Designing a minibinder against the methyltransferase RsmD

The target is 16S rRNA (guanine(966)-N(2))-methyltransferase RsmD from the Terrabacteria group, possibly a single domain of it, and the binder is a 63-residue miniprotein.

Target sequence: MLAKGRVIAGKYRHRHLIALFDEKTRTTKDRVKEAIFSAVGDYINGKTVLDLFAGTGALGIEAISRGAAHGIFCENDSKTYDVLTGNLQMIEEPYNLYFEDYKSALAKIKPNSVSIVIIDPPYRYDIDEIINNVFKAKILTNSYTLVLETDKEYAGVINNAKIKKYKYGLTHVTIIRGEL

Starting binder sequence: MDKEFKEAYKKVKSFKESKDALKFIIELMDKTDAKDKELNKQINRLIELYLKEYLGIDAKFKD

Predicted structure:
Amino acid sequence: MLAKGRVIAGKYRHRHLIALFDEKTRTTKDRVKEAIFSAVGDYINGKTVLDLFAGTGALGIEAISRGAAHGIFCENDSKTYDVLTGNLQMIEEPYNLYFEDYKSALAKIKPNSVSIVIIDPPYRYDIDEIINNVFKAKILTNSYTLVLETDKEYAGVINNAKIKKYKYGLTHVTIIRGEL
Amino acid sequence: MDKEFKEAYKKVKSFKESKDALKFIIELMDKTDAKDKELNKQINRLIELYLKEYLGIDAKFKD
């Protein structure tokens, strides 16, 4: 089933995207996007955002539209990656693309370079394992934000961080704001 | 299907790379009034065509 998406706010507001998933209504997806970026707030301005499980790029593109200066997108599926590259053609800001597994991509990202990591993985993934791999990769700036979109409540504890949790239907959003 | 849409349909098939066909469709969506039901249905047919021709995905909108 097909869906059309759009950029909600910022520089690319109202620009269109093609999405390949179809289980959520547009209203629910727009609410989740708004919740995420309202919680991130002005911190996003001038920052580098990593969309670690980018899909068609909806979240990473929204981040750039709202003021992120640089985007990094990882996607492992070839058909989804083709759509991602097409959606990114409207973006004037610099971005990097990784057509590979997220662990392999993490190994290639510059140390101390990423302030915001968006983690919207397939539900089969262990979110705690992903977060551990992000920290082990040493890619985060001292002040950082992790954005989790999951089907289960995040129950972990992270030193020197504040965690806020939100629920929209079956979708759990967790904002982790920390310092290394 | 009017002449202008038949030309868009042929254009979508003409690209060497899938990303360029998608760019063309996105540009059409950006020019289209969201309230124009007939034109949006036509664009949905172009998206379906793109997915089939370039990605081998046989999916349809519910319109």

All structures and binding outcomes here are computed predictions, with no affinity measurements behind them.

The starting design meets the target with its second and third helices and its C-terminal loop. On binder helix 2, L22 rests against target I18, V83 and G86, M29 lies against target K4, H16 and I18, and D30 makes polar contacts with target R15 and H16. On binder helix 3, N44, I47 and L51 together cover target L2, K4, I18 and L20, while binder L55 reaches target K79 and D82. In the binder's loop, F61 lies along target strand residues L2, A3 and K4. Each design is made from, and compared with, the best one so far, called the baseline. Mutations always refer to the binder.

1. L51F+K62E is predicted to be harmless, with no clear gain either. On helix 3, the phenylalanine keeps the leucine's contacts with target L2 and L20 and also reaches I18 and V83. Binder position 62 touches target M1 with either charge. The hydrophobic patch seems to have room for a ring, but the starting design remains the baseline.

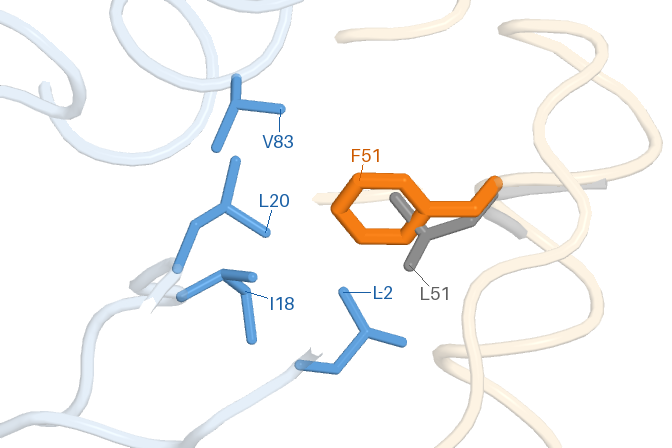
L51F is shown with the old side chain in gray, the new one in orange, and target L2, I18, L20 and V83 in blue. Throughout, dashed lines are the polar contacts of just the one model drawn; the text counts only contacts that most of the models share.

2. L51N+K60L is predicted to be harmful. Binder L51 lies against target L2 and L20, whereas the loop residue K60 only grazes target M1 and L2. The variant cannot be placed reliably on the target, so its new contacts are unknown. A polar asparagine plausibly suits two leucine neighbors poorly, though either mutation could contribute.

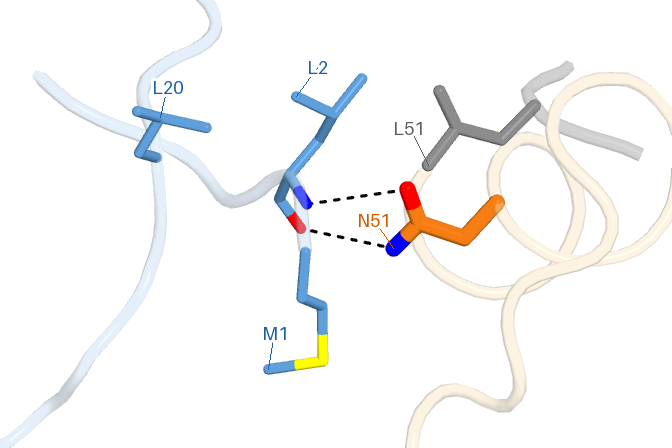
L51N is shown beside target M1, L2 and L20.

3. For M29L+N44F, the predicted effect is harmful. In the baseline, binder M29 spans target K4, H16 and I18, and binder N44 hydrogen-bonds to that same lysine. No dependable binding arrangement emerges for the variant. A phenylalanine side chain cannot supply the hydrogen bond, and a branched leucine may fit less easily than a flexible methionine.

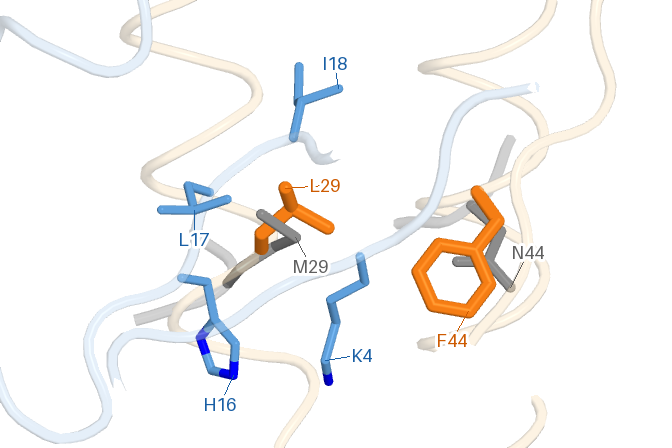
M29L and N44F appear with target K4, H16, L17 and I18.

4. L55R+F61W is predicted to be strongly harmful. Binder L55 touches target D82 and forms a backbone hydrogen bond to target K79, while binder F61 covers the target's first strand. The variant's position is uncertain. Arginine brings a positive charge near a target lysine, and tryptophan may be too bulky for the phenylalanine site, but the effects cannot be separated.

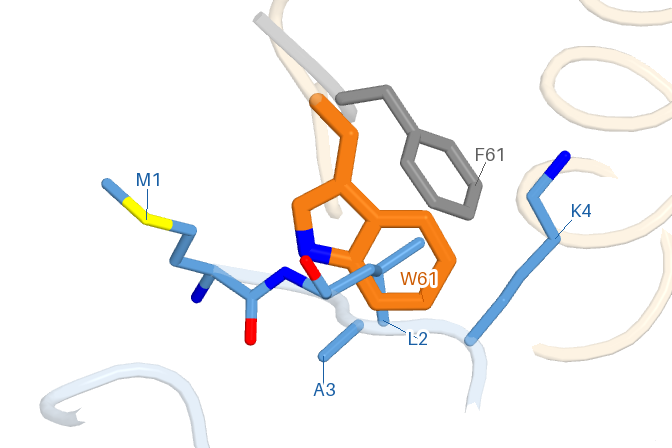
F61W, overlaid on the earlier design's pose, is shown with target M1, L2, A3 and K4.

5. D30V+L51R comes out as harmful in the prediction. Binder D30 forms a salt bridge with target R15 and hydrogen bonds to target H16, including its backbone. Valine's side chain can make none of these, and arginine puts a charge where binder L51 meets two target leucines. Both are plausible costs, although there is no trustworthy model of the new interface.

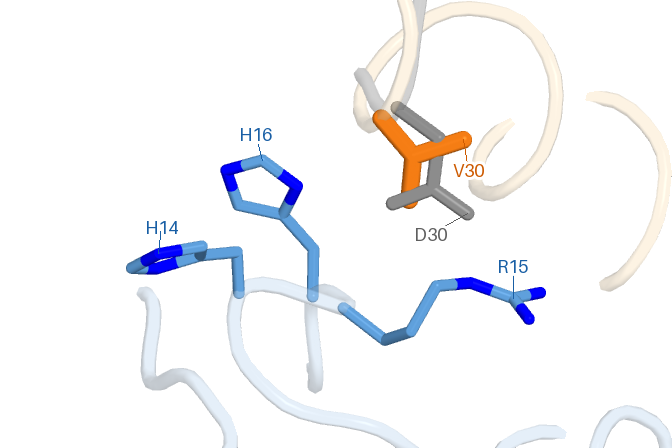
D30V, overlaid on the earlier design's pose, is shown with target H14, R15 and H16.

6. D30M+L55D is predicted to be harmful. Methionine removes the carboxylate that pairs with target R15, while the new aspartate replaces a leucine beside target D82, where like charges may repel. The binder's net charge is unchanged, which suggests that the location of a charge matters. The complex is too uncertain to confirm this reading.

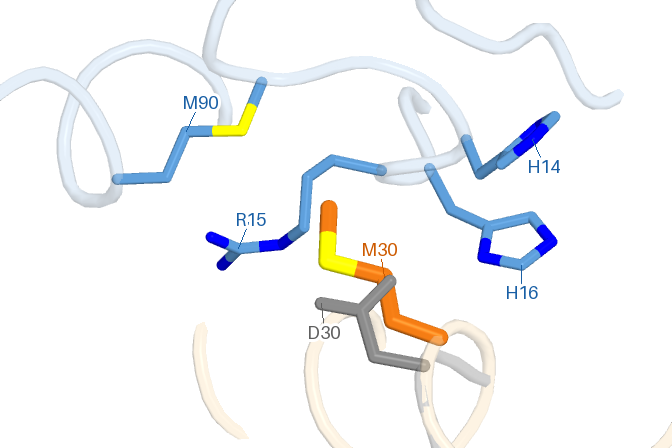
D30M, overlaid on the earlier design's pose, is shown with target H14, R15, H16 and M90.

7. With S18D+I47V, the prediction is a harmful change. Binder S18, on helix 2, brushes target D82, and binder I47, on helix 3, sits against target K4 and I18. The variant has no well-defined placement. Valine is one carbon smaller and may leave a gap, while aspartate may be unwelcome near the target's own aspartate.

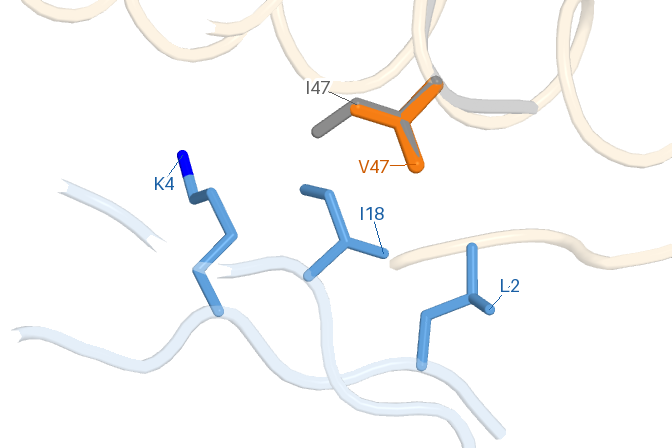
I47V, overlaid on the earlier design's pose, is shown with target L2, K4 and I18.

8. A34E+G56D is predicted to be helpful. Both positions lie in binder loops. A34 has no consistent target contact, but the longer, acidic glutamate forms a salt bridge with target R6. Binder position 56 goes from skimming target K79 to making a backbone hydrogen bond with it, and binder N40 gains a hydrogen bond to target K4. Acidic groups near basic target residues probably account for the gain, though neither mutation is tested alone. This design becomes the baseline.

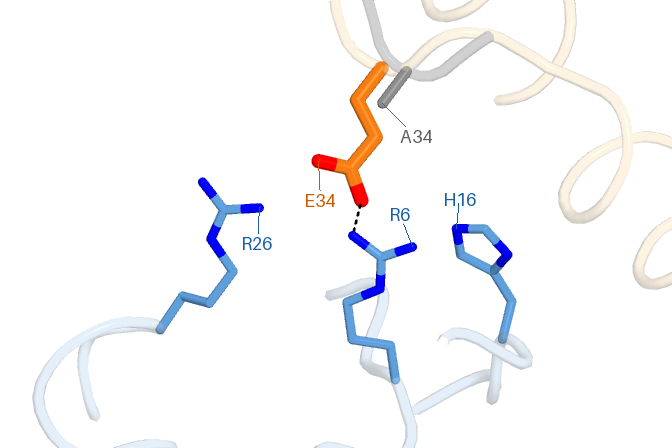
A34E is shown with target R6, H16 and R26.

9. D30Y+F61W has a harmful predicted effect. Tyrosine cannot reproduce the salt bridge from binder D30 to target R15, and tryptophan enlarges the ring lying along target L2, A3 and K4. How the variant would sit is unresolved. F61W has now appeared in two unfavorable designs, each time with another mutation that could explain the loss.

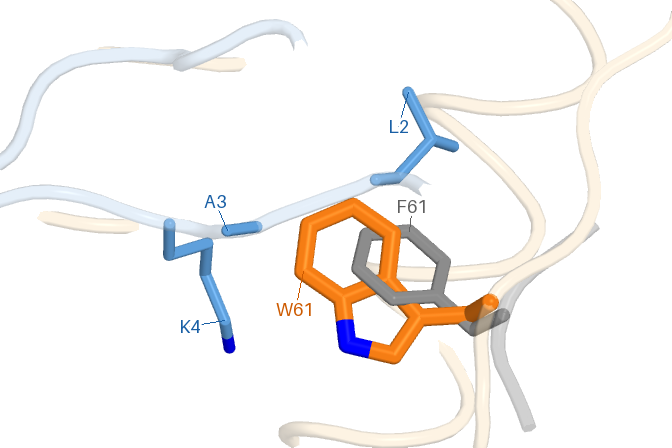
F61W is shown against target L2, A3 and K4.

10. E48W+L55D is predicted to be very harmful. On helix 3, binder E48 has only a glancing contact with target L2, and a large tryptophan there might disturb the nearby packing. L55D again puts an acid where leucine touches target D82. Without a reliable structure for the variant, both explanations remain inferences.

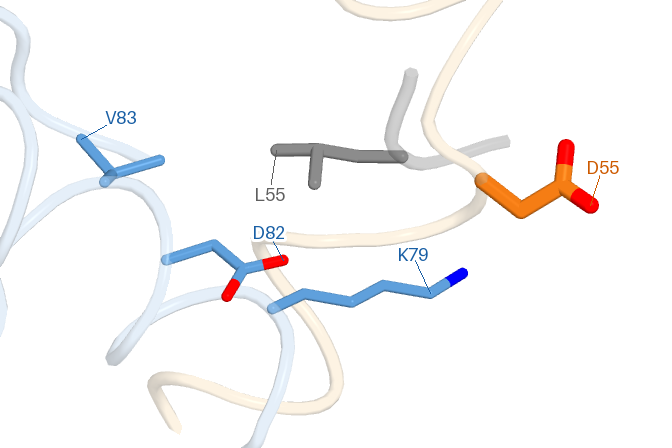
L55D, overlaid on the earlier design's pose, is shown with target K79, D82 and V83.

11. The prediction for N40Y+F61L is strongly harmful. Both original residues contact target K4, binder N40 through a hydrogen bond and binder F61 through packing. The new contacts cannot be established. Tyrosine may be too long to keep the bond, and leucine may cover the target strand less well than a flat ring does.

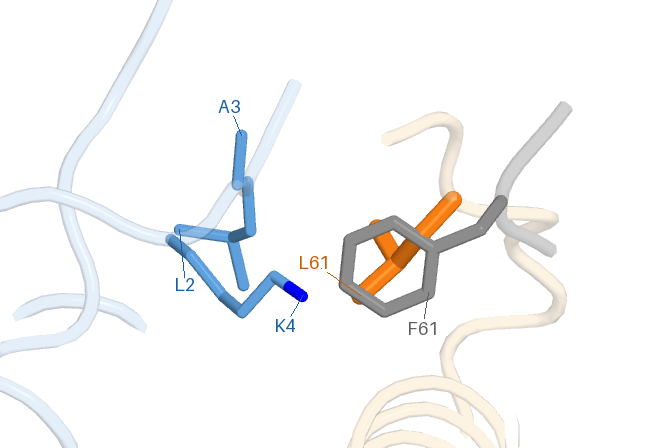
F61L is shown beside target L2, A3 and K4.

12. I26L+E27D is predicted to be helpful. On helix 2, binder I26 only skims target H16, I18, G86 and N87, whereas leucine settles against target H16, L17 and I18. The two side chains are isomers, so moving the branch away from the backbone seems to improve the fit. Binder position 27 has no consistent contact before or after, and binder N40 loses its hydrogen bond to target K4. The contacts point toward I26L without isolating it, and both mutations enter the baseline.

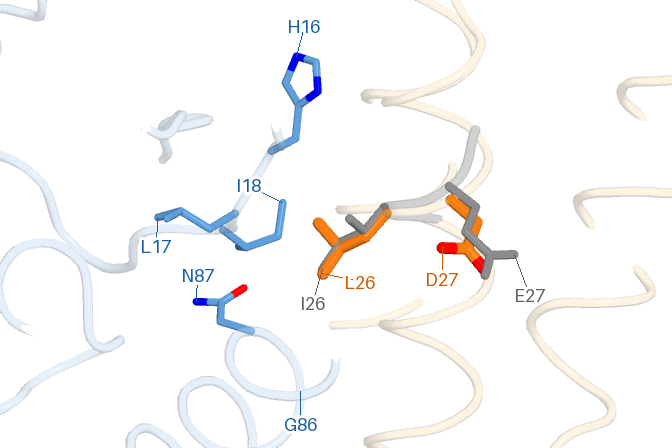
I26L and E27D appear with target H16, L17, I18, G86 and N87.

13. L26M+E48D is predicted to be severely harmful. Methionine replaces the leucine seated on target H16, L17 and I18, and aspartate shortens a side chain that hardly reaches target L2. No credible placement results. Hydrophobicity alone may be insufficient at binder position 26, or aspartate, a poorer helix former than glutamate, may unsettle helix 3.

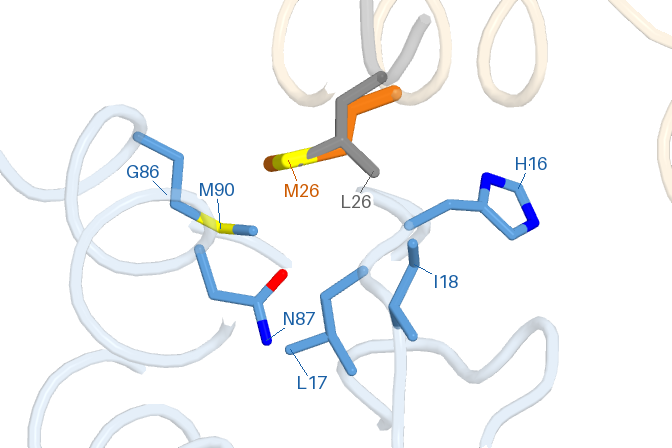
L26M is shown with target H16, L17, I18, G86, N87 and M90.

14. D2S+I47L is predicted to be strongly helpful. Binder position 2 makes no lasting target contact in either form, and binder L47 touches target K4 and I18 just as isoleucine does, so these contacts do not explain the gain. Elsewhere, binder D27 gains a salt bridge with target R15, and binder K19 meets target T85. Binder M29, L51 and A59 lose contact with target I18, L20 and L2, respectively. The binder may be settling a little differently. Both mutations are carried into the new baseline.

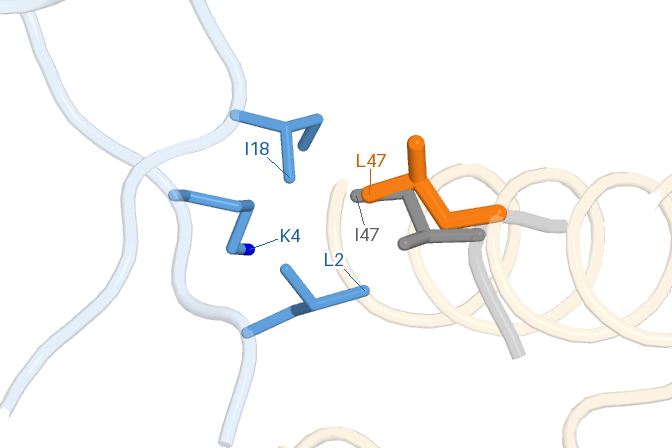
I47L is shown with target L2, K4 and I18.

15. L26Y+Y50I is strongly harmful according to the prediction. Tyrosine retains the contacts with target H16, L17 and I18 and adds hydrogen bonds to target N87 and the I18 backbone. Binder I57 and F61 also pick up target L2 and I18, respectively. However, position 50 on binder helix 3 loses its light touch on target D82 and V83, binder L22 leaves target I18 and V83, and binder K19 leaves target T85. The lost packing may outweigh the new hydrogen bonds.

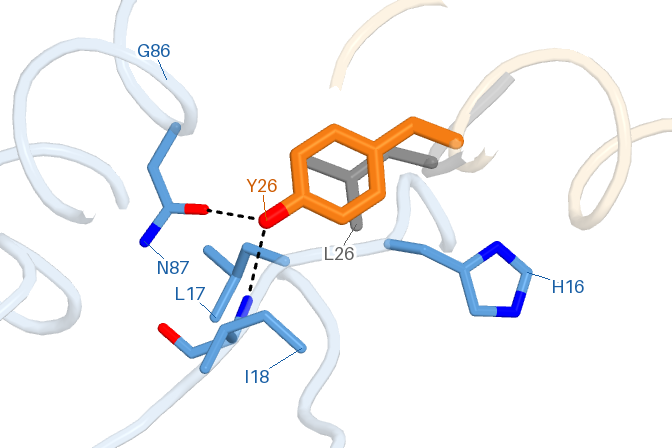
L26Y is shown with target H16, L17, I18, G86 and N87.

16. L26I+Y50W is predicted to be very harmful. Isoleucine keeps the contact with target H16 but gives up close packing with L17 and I18, while tryptophan turns a faint contact with target V83 into a firmer one. This agrees with the preference for leucine suggested by design 12, although replacing binder Y50 may carry its own cost.

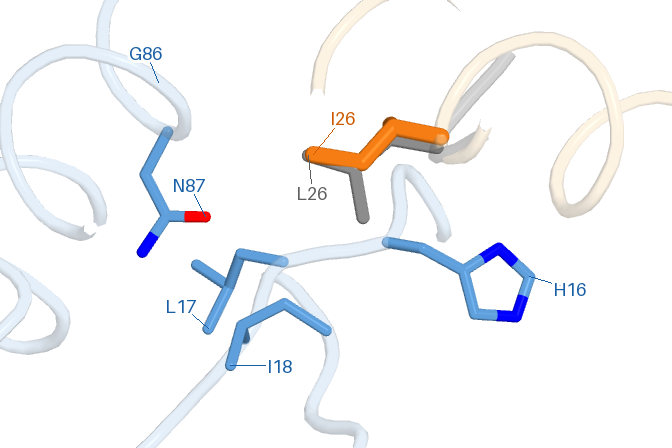
L26I is shown with target H16, L17, I18, G86 and N87.

17. For M29Q+D30Y, the predicted effect is strongly harmful. Glutamine puts a polar amide where methionine lies against target K4 and H16, and tyrosine removes the charge facing target R15. The variant's binding geometry is uncertain. Every design that replaces binder D30 fares worse, which suggests that its carboxylate matters, though a second mutation is always present.

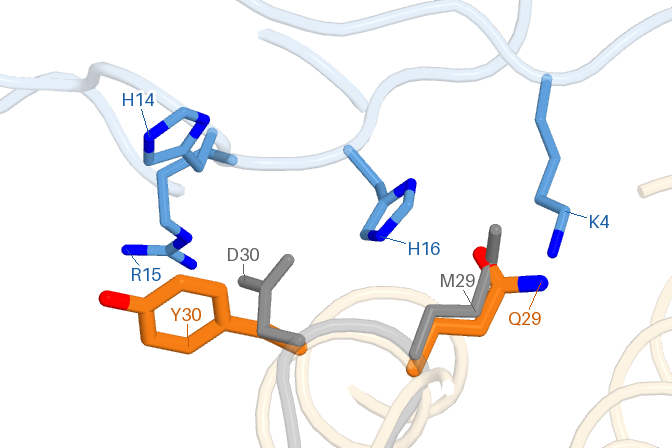
M29Q and D30Y appear with target K4, H14, R15 and H16.

18. K19E+L47F is predicted to be severely harmful. Binder K19 lies along target helix residues T85 and Q89, and binder L47 fits against target K4 and I18. Reversing the charge may bring repulsion from nearby target D82, and phenylalanine may overfill the leucine's site. No dependable model of the complex is available to check either idea, and the baseline stays.

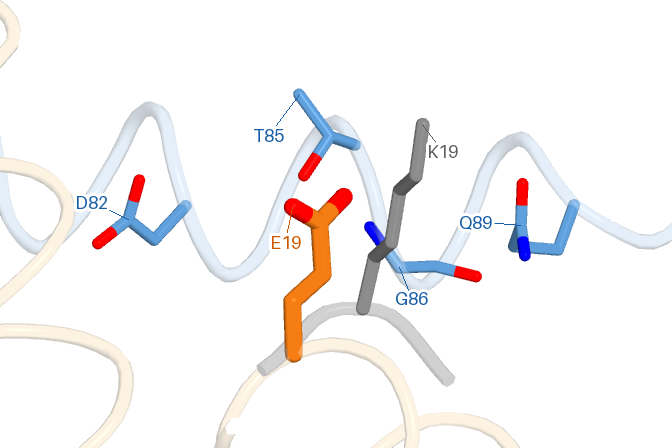
K19E, overlaid on the earlier design's pose, is shown with target D82, T85, G86 and Q89.

The best design overall is design 14, which carries D2S+I26L+E27D+A34E+I47L+G56D. It is predicted to be a far better binder than the start, and its interface is modelled with confidence.

Final binder sequence: MSKEFKEAYKKVKSFKESKDALKFILDLMDKTDEKDKELNKQINRLLELYLKEYLDIDAKFKD

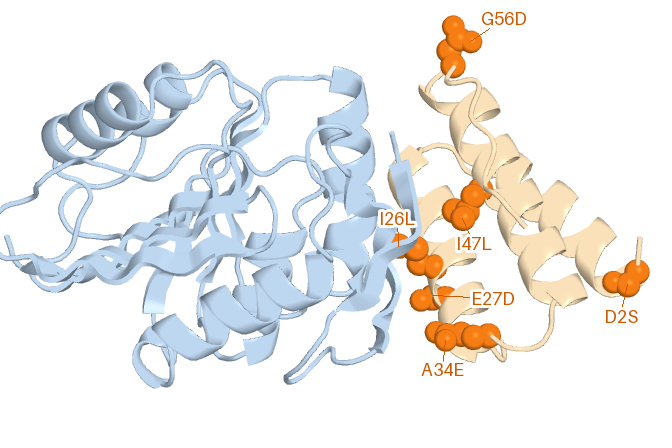
The final complex is shown with the target in pale blue, the binder in pale orange, and side chains that differ from the start as orange spheres.

Against this target, the predictions favor a closely fitted hydrophobic center around target I18 and the neighboring strand residues. That means leucine at binder positions 22, 26 and 47, with methionine retained at 29 and phenylalanine at 61. Binder position 51 accepts leucine or phenylalanine near target L2. Binder K19, K23, L55 and I57 maintain contact with the target helix, and binder D20 and N44 hydrogen-bond to target Q89 and K4, respectively. Beside the center, the predictions favor acids facing the target's arginines: binder D27 and D30 at target R15, and binder E34 at target R6.

The predictions disfavor designs that remove the carboxylate at binder position 30, put polar or charged residues at 51 or 55, add acids at 18 or 19 near target D82, or depart from the preferred side-chain shapes at 26, 47 and 61. Because the mutations come in pairs, these preferences for individual positions are inferences. Together they point to side chains that match the local shape and charge while preserving the packing around them.